The target is a carbonic anhydrase from Chloroflexota, possibly a single domain of it: MSKQQLPVIHCDALVVHCMDYRLQKFIQPWITVRFGYDNFDIISLAGAVHDYEMILKYVQMAVQIHNIGTVCLINHEDCRSYGKEGTYKRHKHDLQDAQNKIKALFPHLKVETFFLHLDGTFEPIS

The starting design is a three-helix minibinder of 63 residues: NRERREKELRELLPIWFKEFSASEIKSLKKTFKQEKKTASGESKRYIEIFLDVAEKALKEMSQ

The site centres on a helical stretch of the target from Lys25 to Phe35, including Phe26, Pro29, Trp30 and Val33. It continues into the loop carrying Gly36 and Tyr37, and takes in Asp119 and the strand from Gly120 to Phe122.

All structures and binding outcomes here come from computation rather than experiment. Each round alters the best design so far, called the parent, and is compared with it.

## Round 1: position 42

Q: What happens with arginine in place of Glu42, in the binder's third helix?

A: The design ranks worse, and the parent stays. Glu42 has no stable contact with the target, and arginine only grazes the target's Asp12 and Asn39. Reversing the charge brings no firm interaction, though the contacts do not explain why it costs anything.

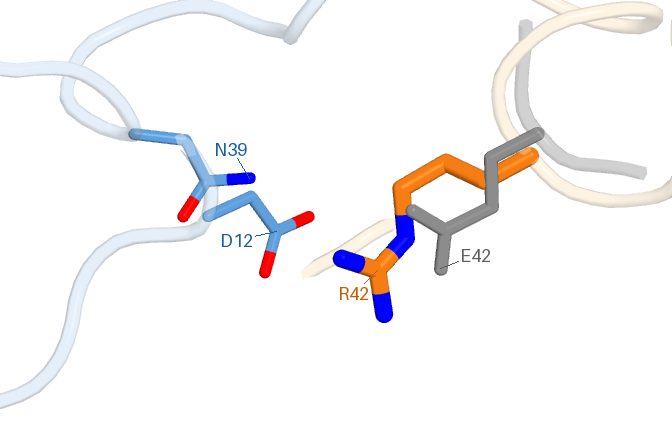
Arginine in place of Glu42 near target Asp12 and Asn39, with the old side chain gray, the new one orange and target residues blue. Throughout, dashed lines are the polar contacts of just the one model drawn; a bond that most other predictions lack is treated as absent in the text.

## Round 2: position 8

Q: How does threonine in place of Glu8 fare, in the first helix?

A: It is predicted to bind more tightly and becomes the parent. Both side chains rest against the target's Tyr37, but threonine is short and uncharged, which may suit the aromatic ring better. Elsewhere, binder Tyr46 gains contact with target Phe35, while binder Ser27 loses its hydrogen bond to the backbone of target Asp119.

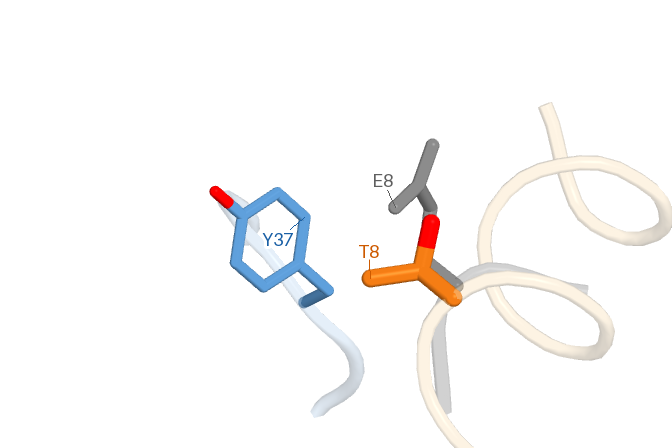
Threonine in place of Glu8, with target Tyr37.

## Round 3: position 42

Q: With Thr8 present, what does arginine in place of Glu42 do?

A: Computed binding goes down, so the substitution is dropped. Glu42 now sits near the like-charged Asp12 of the target, and arginine turns that repulsion into a salt bridge. However, binder Ser43 loses its hydrogen bond to the backbone of target Arg34. An exposed salt bridge competes with water and may be worth too little to compensate.

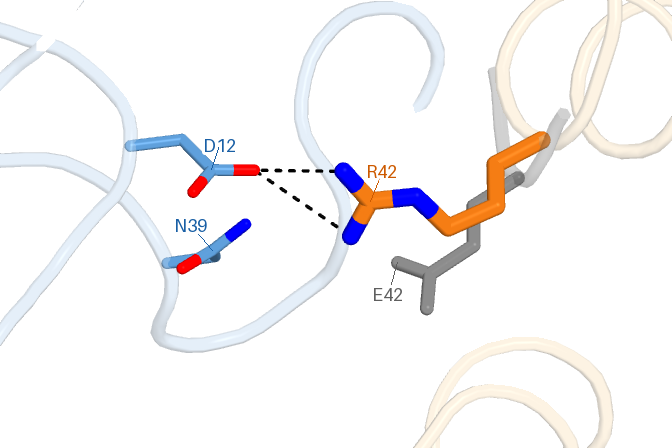
Arginine in place of Glu42, with target Asp12 and Asn39.

## Round 4: position 46

Q: What follows from aspartate in place of Tyr46, in the third helix?

A: The variant ranks far worse and is set aside. Tyrosine covers the target's Val33, Phe35 and Gly36, whereas aspartate reaches only Val33. Binder Ser27 regains its bond to target Asp119, but binder Arg5 and Ser43 lose hydrogen bonds to the target's backbone. In this parent, apparently nothing makes up for the missing ring.

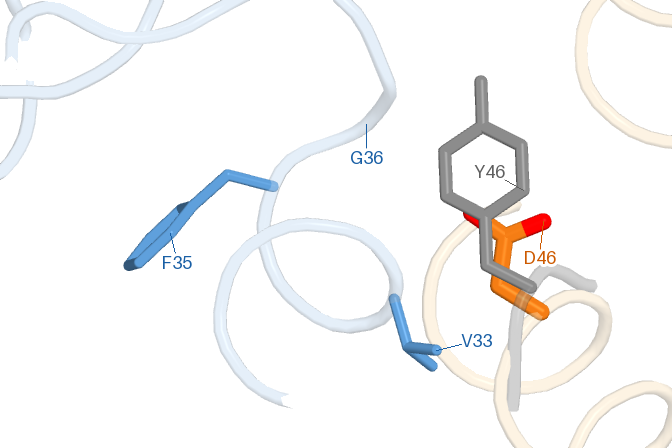
Aspartate in place of Tyr46, with target Val33, Phe35 and Gly36.

## Round 5: positions 20, 42 and 43

Q: What about leucine in place of Phe20, arginine in place of Glu42 and glutamate in place of Ser43, all together?

A: Computed binding goes up, and all three carry forward. Leu20, in the loop after the first helix, keeps phenylalanine's contacts with target Lys25 and Phe26. Arg42 forms a salt bridge with target Asp12, and Glu43 lies against target Arg34 where serine bonded to its backbone. Binder Trp16 also reaches target Gln28, while binder Tyr46 leaves target Phe35. No single substitution can take the credit, and Arg42 alone has ranked worse.

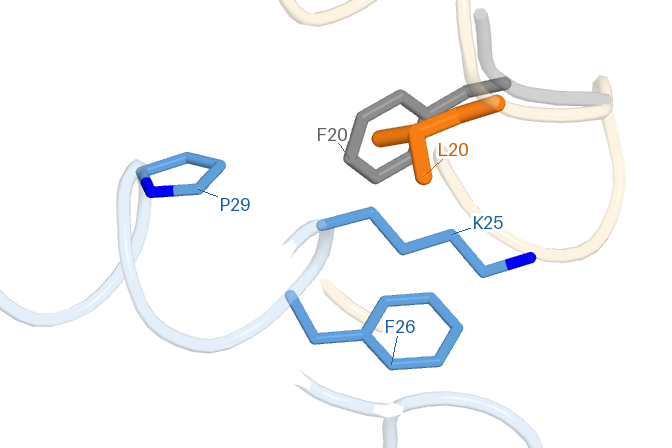
Leucine in place of Phe20, with target Lys25, Phe26 and Pro29.

## Round 6: positions 20, 32 and 47

Q: How does the binder respond to isoleucine in place of Leu20, glutamine in place of Phe32 and leucine in place of Ile47?

A: It ranks far worse, and none is kept. The complex cannot be modelled reliably, so the new contacts are unknown. In the parent, Leu20 meets target Lys25 and Phe26, Phe32 meets target Trp30 and Val33, and Ile47 brushes that valine. Trading an aromatic ring for a polar amide is the biggest chemical change, but this round cannot assign blame.

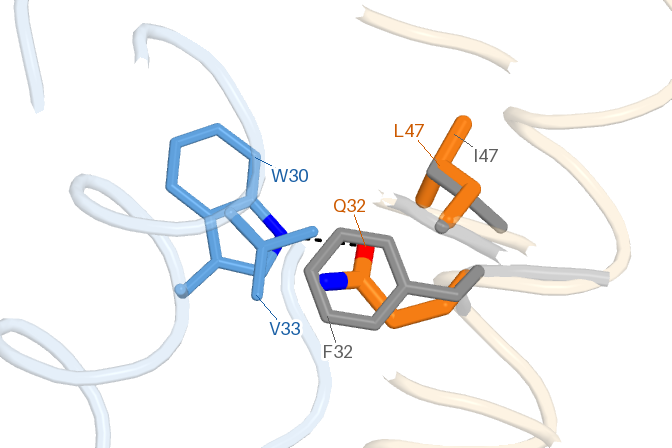
Glutamine in place of Phe32 and leucine in place of Ile47, with target Trp30 and Val33.

## Round 7: position 8

Q: Where does phenylalanine in place of Thr8 leave the design?

A: It is predicted to bind more weakly, so threonine stays. The ring touches target Thr32 as well as Tyr37, and new hydrogen bonds form elsewhere. Yet binder Arg5 and Leu12 lose contacts with target Tyr37, and binder Leu20 loses target Phe26. A bulky residue here seems to displace its neighbours.

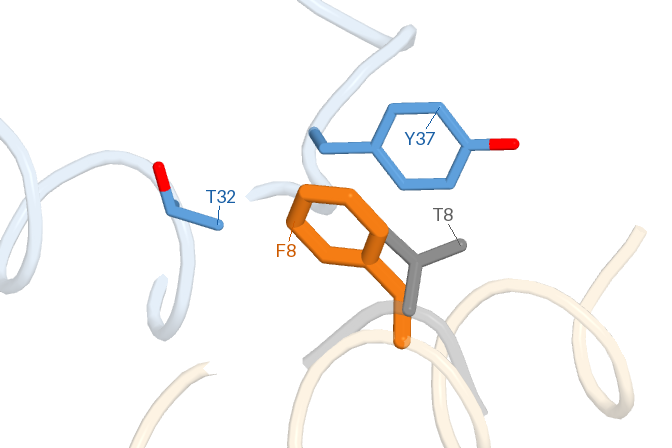
Phenylalanine in place of Thr8, with target Thr32 and Tyr37.

## Round 8: position 32

Q: What is the effect of asparagine in place of Phe32, in the second helix?

A: Computed binding falls steeply, and the parent stands. Phenylalanine presses against the target's Trp30 and Val33, which asparagine hardly reaches. A small polar side chain probably leaves this hydrophobic patch poorly covered.

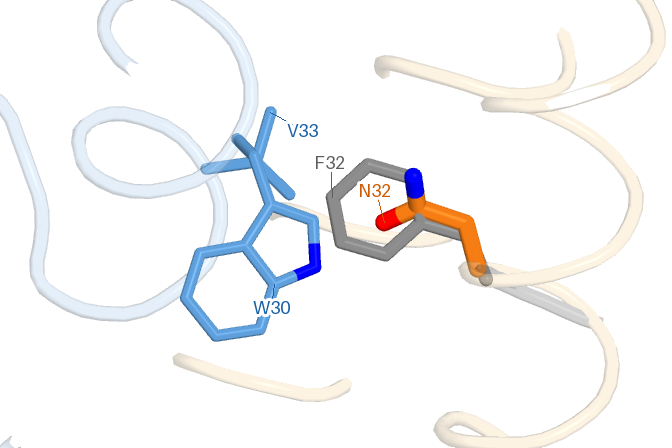
Asparagine in place of Phe32, with target Trp30 and Val33.

## Round 9: position 46

Q: What does leucine in place of Tyr46 bring?

A: The ranking is about level, and tyrosine remains. Leucine keeps the contact with target Val33 but loses Gly36. Binder Arg42 gains a hydrogen bond to the backbone of target Phe35, while binder Arg5 loses a salt bridge with target Asp38. With Arg42 nearby, the ring appears dispensable.

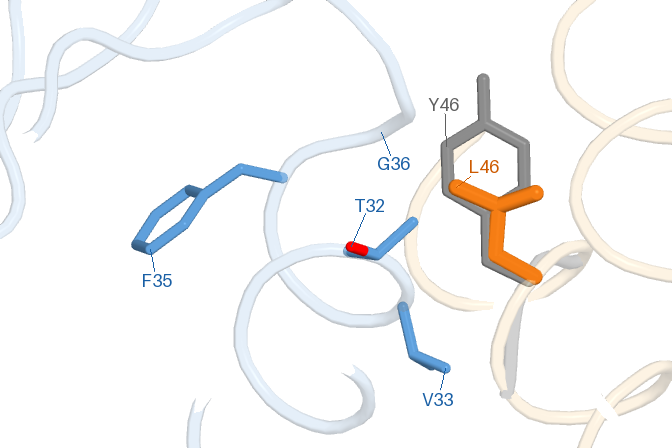
Leucine in place of Tyr46, with target Thr32, Val33, Phe35 and Gly36.

## Round 10: position 50

Q: How does valine in place of Phe50, in the third helix, compare?

A: It ranks far worse and is discarded. Phenylalanine sits against the target's Val33, and with valine no dependable binding arrangement emerges. The shorter side chain may leave a gap at the interface or among the binder's own helices.

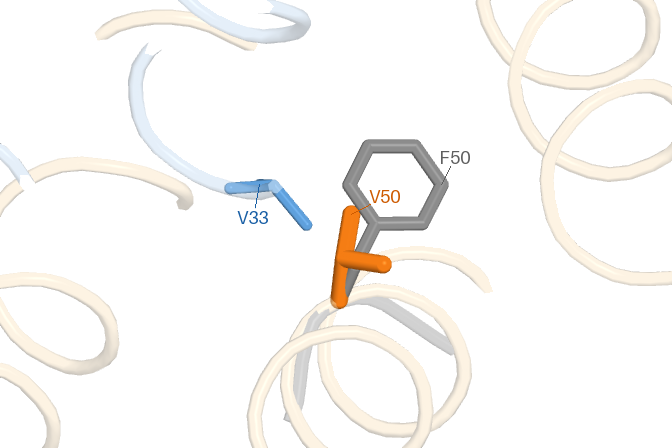
Valine in place of Phe50, with target Val33.

## Round 11: position 28

Q: What comes of arginine in place of Leu28, in the second helix?

A: The design is predicted to bind much more weakly, and leucine stays. Leucine nestles against the target's Phe26 and Phe122, while the arginine variant's placement is uncertain. Burying a long, charged side chain between these rings is likely to be costly.

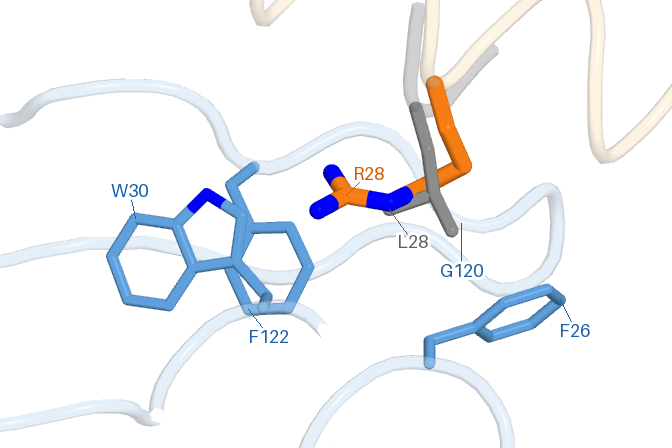
Arginine in place of Leu28, with target Phe26, Trp30, Gly120 and Phe122.

## Round 12: position 12

Q: How does alanine in place of Leu12, in the first helix, turn out?

A: Computed binding drops sharply, leaving the parent unchanged. Leucine lies against the target's Tyr37, but alanine keeps no lasting contact with the target. Its methyl group is presumably too short to shield the ring from water.

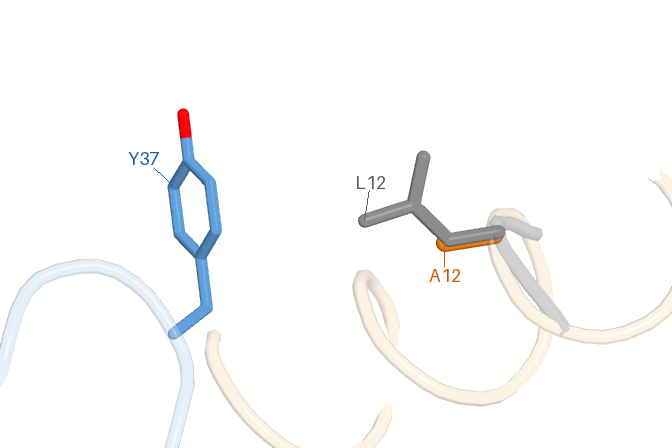
Alanine in place of Leu12, with target Tyr37.

## Round 13: position 16

Q: And methionine in place of Trp16, further along that helix?

A: This ranks far worse and is not kept. Tryptophan spans the target's Gln28, Pro29 and Thr32, while methionine holds only Pro29. Binder Leu13 picks up target Val33, but binder Arg5 and Glu43 lose contacts. A flexible hydrophobic chain seems a poor stand-in for the broad, flat indole.

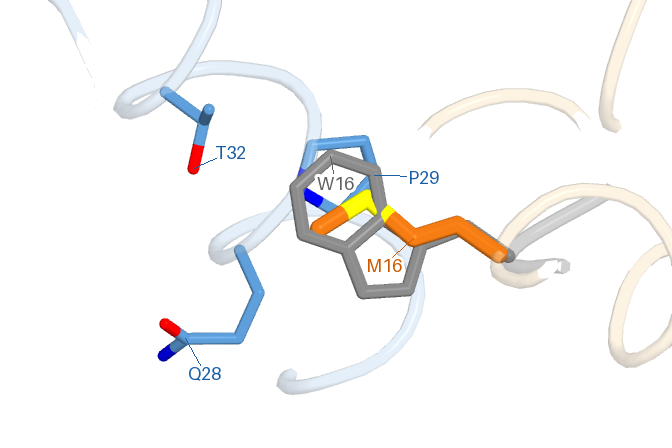
Methionine in place of Trp16, with target Gln28, Pro29 and Thr32.

## Round 14: positions 5, 19 and 24

Q: What results from tryptophan in place of Arg5, tryptophan in place of Glu19 and tyrosine in place of Glu24?

A: The combination ranks far worse, and the parent stays. No trustworthy model of the complex emerges. In the parent, Arg5 lies along the target's Gly36 to Asn39 loop, with a salt bridge to its Asp38. Glu19 skims target Lys25, and Glu24 pairs with that lysine while touching target Phe26. Lost charge pairing or added bulk could be responsible, and the three effects cannot be separated.

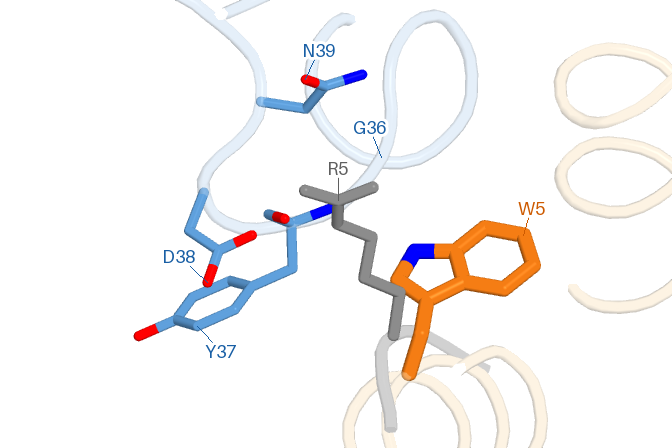
Tryptophan in place of Arg5, with the variant laid onto the parent's pose beside target Gly36, Tyr37, Asp38 and Asn39.

## Round 15: position 46

Q: In the current parent, what does aspartate in place of Tyr46 do?

A: It ranks better and carries forward. Aspartate again touches only target Val33, and binder Arg5 loses several contacts with the target's loop. This time, though, binder Arg42 hydrogen-bonds to the backbone of target Val33 and Arg34 and leans on target Phe35. Aspartate may make room for the arginine and help orient it. In round 4, position 42 was a like-charged glutamate, which could explain the reversal, although positions 20 and 43 also differed.

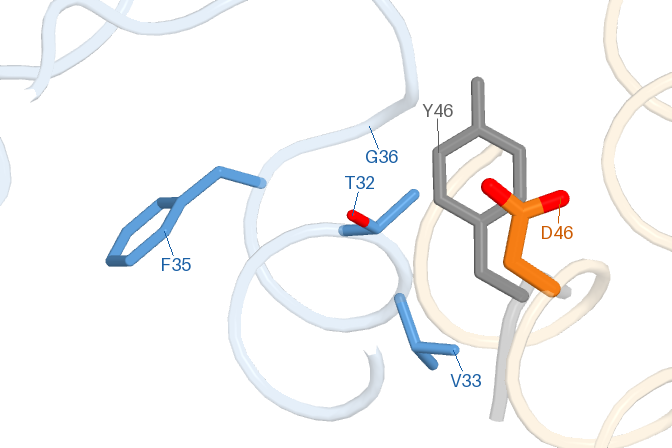
Aspartate in place of Tyr46, with target Thr32, Val33, Phe35 and Gly36.

## Round 16: position 31

Q: What happens with valine in place of Thr31, in the second helix?

A: Computed binding is essentially unchanged, so threonine stays. Threonine only brushes the target's Trp30, Thr121 and Phe122. Valine fits more closely against target Thr121, but binder Ser27 loses a hydrogen bond to that residue. The gain and loss may cancel.

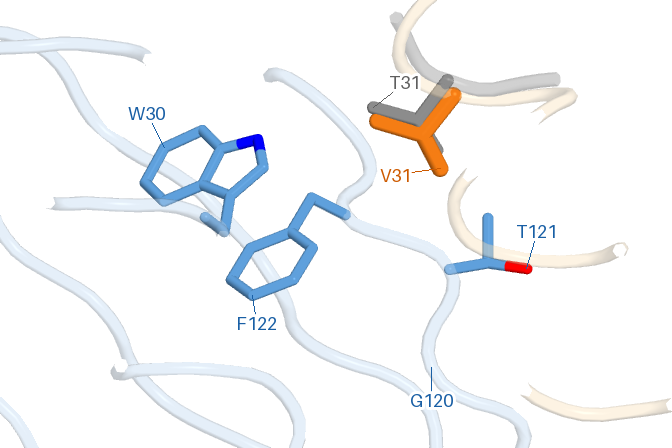
Valine in place of Thr31, with target Trp30, Gly120, Thr121 and Phe122.

## Round 17: position 24

Q: How does proline in place of Glu24, early in the second helix, fare?

A: The variant is predicted to bind far more weakly and is dropped. Proline touches target Lys25 and Phe26 but cannot make glutamate's salt bridge to the lysine. Binder Leu20 loses target Phe26, binder Ser27 loses a bond to target Thr121, and binder Leu28 shifts from target Phe122 toward Pro29. Both the missing charge and proline's rigid backbone may contribute.

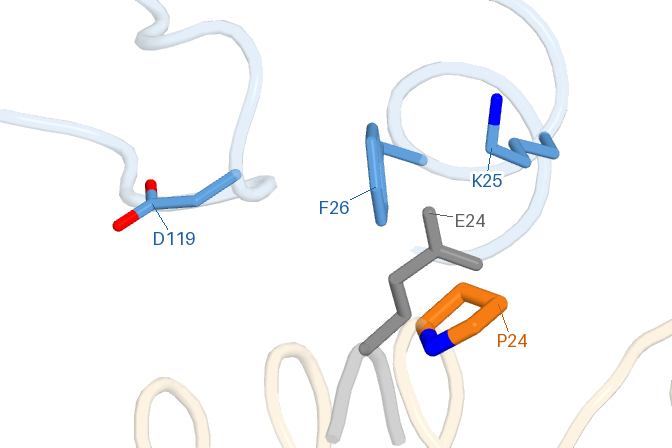
Proline in place of Glu24, with target Lys25, Phe26 and Asp119.

## Round 18: position 32

Q: What is the outcome of tyrosine in place of Phe32?

A: It ranks far worse, and phenylalanine is retained. Where phenylalanine fits against target Trp30 and Val33, the tyrosine variant yields no convincing complex. The added hydroxyl may lack room or a hydrogen-bond partner. Together with asparagine's result, this suggests a snug, nonpolar site.

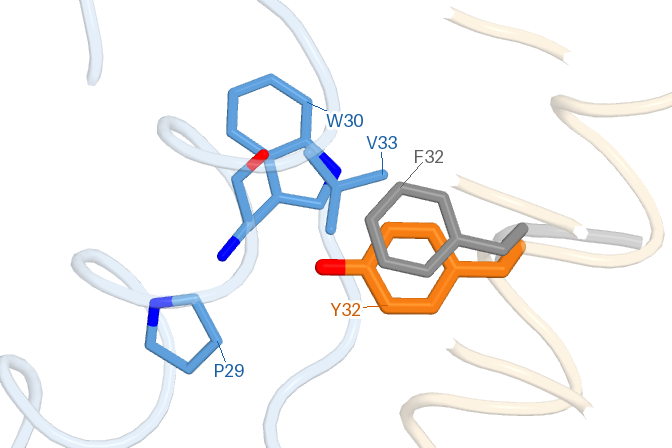
Tyrosine in place of Phe32, with target Pro29, Trp30 and Val33.

## Round 19: position 27

Q: What does threonine in place of Ser27, in the second helix, do?

A: Computed binding goes up, and the substitution is kept. Serine hydrogen-bonds to the backbone of target Asp119 and to both the backbone and side chain of target Thr121. Threonine instead fits against target Gly120 and Thr121. The close fit afforded by its extra methyl group may outweigh bonds that water can also supply.

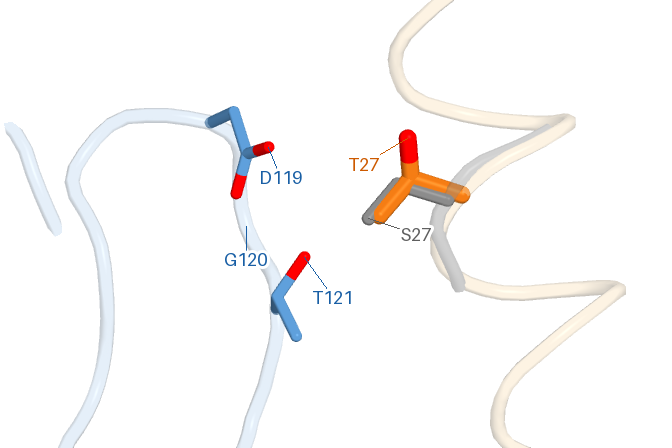
Threonine in place of Ser27, with target Asp119, Gly120 and Thr121.

## The resulting design

The best design overall comes from round 19: NRERREKTLRELLPIWFKELSASEIKTLKKTFKQEKKTASGREKRDIEIFLDVAEKALKEMSQ

It carries Thr8, Leu20, Thr27, Arg42, Glu43 and Asp46. It ranks far better than the start, and its interface is predicted with confidence.

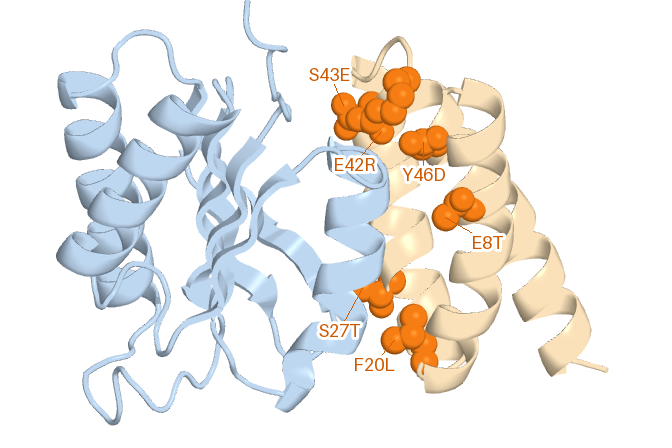
The whole final complex, with the target pale blue, the binder pale orange and side chains that differ from the start as orange spheres.

## What this target wants

The predictions favor a well-fitted hydrophobic centre. On the binder, that means Phe32 against target Trp30 and Val33, Phe50 against target Val33, and Leu28 against target Phe122. The first helix supplies the broad ring of Trp16 over target Gln28, Pro29 and Thr32, and Leu12 against target Tyr37. Binder Leu9, Ile47 and Leu20 add nonpolar contacts, though none is tested alone.

Around the rim, the predictions favor compact threonines at binder positions 8 and 27 and a glutamate at 24 to pair with target Lys25. Binder Glu35 bonds to target Trp30 and Arg34 but is untested. Arg42 and Asp46 appear to suit the target's Val33 to Gly36 stretch as a pair, with Glu43 alongside, since each ranks worse when introduced without the other.

The changes to avoid are shrinking the central side chains, adding polarity at binder position 32 or charge at 28, and placing a bulky ring at 8 or proline at 24.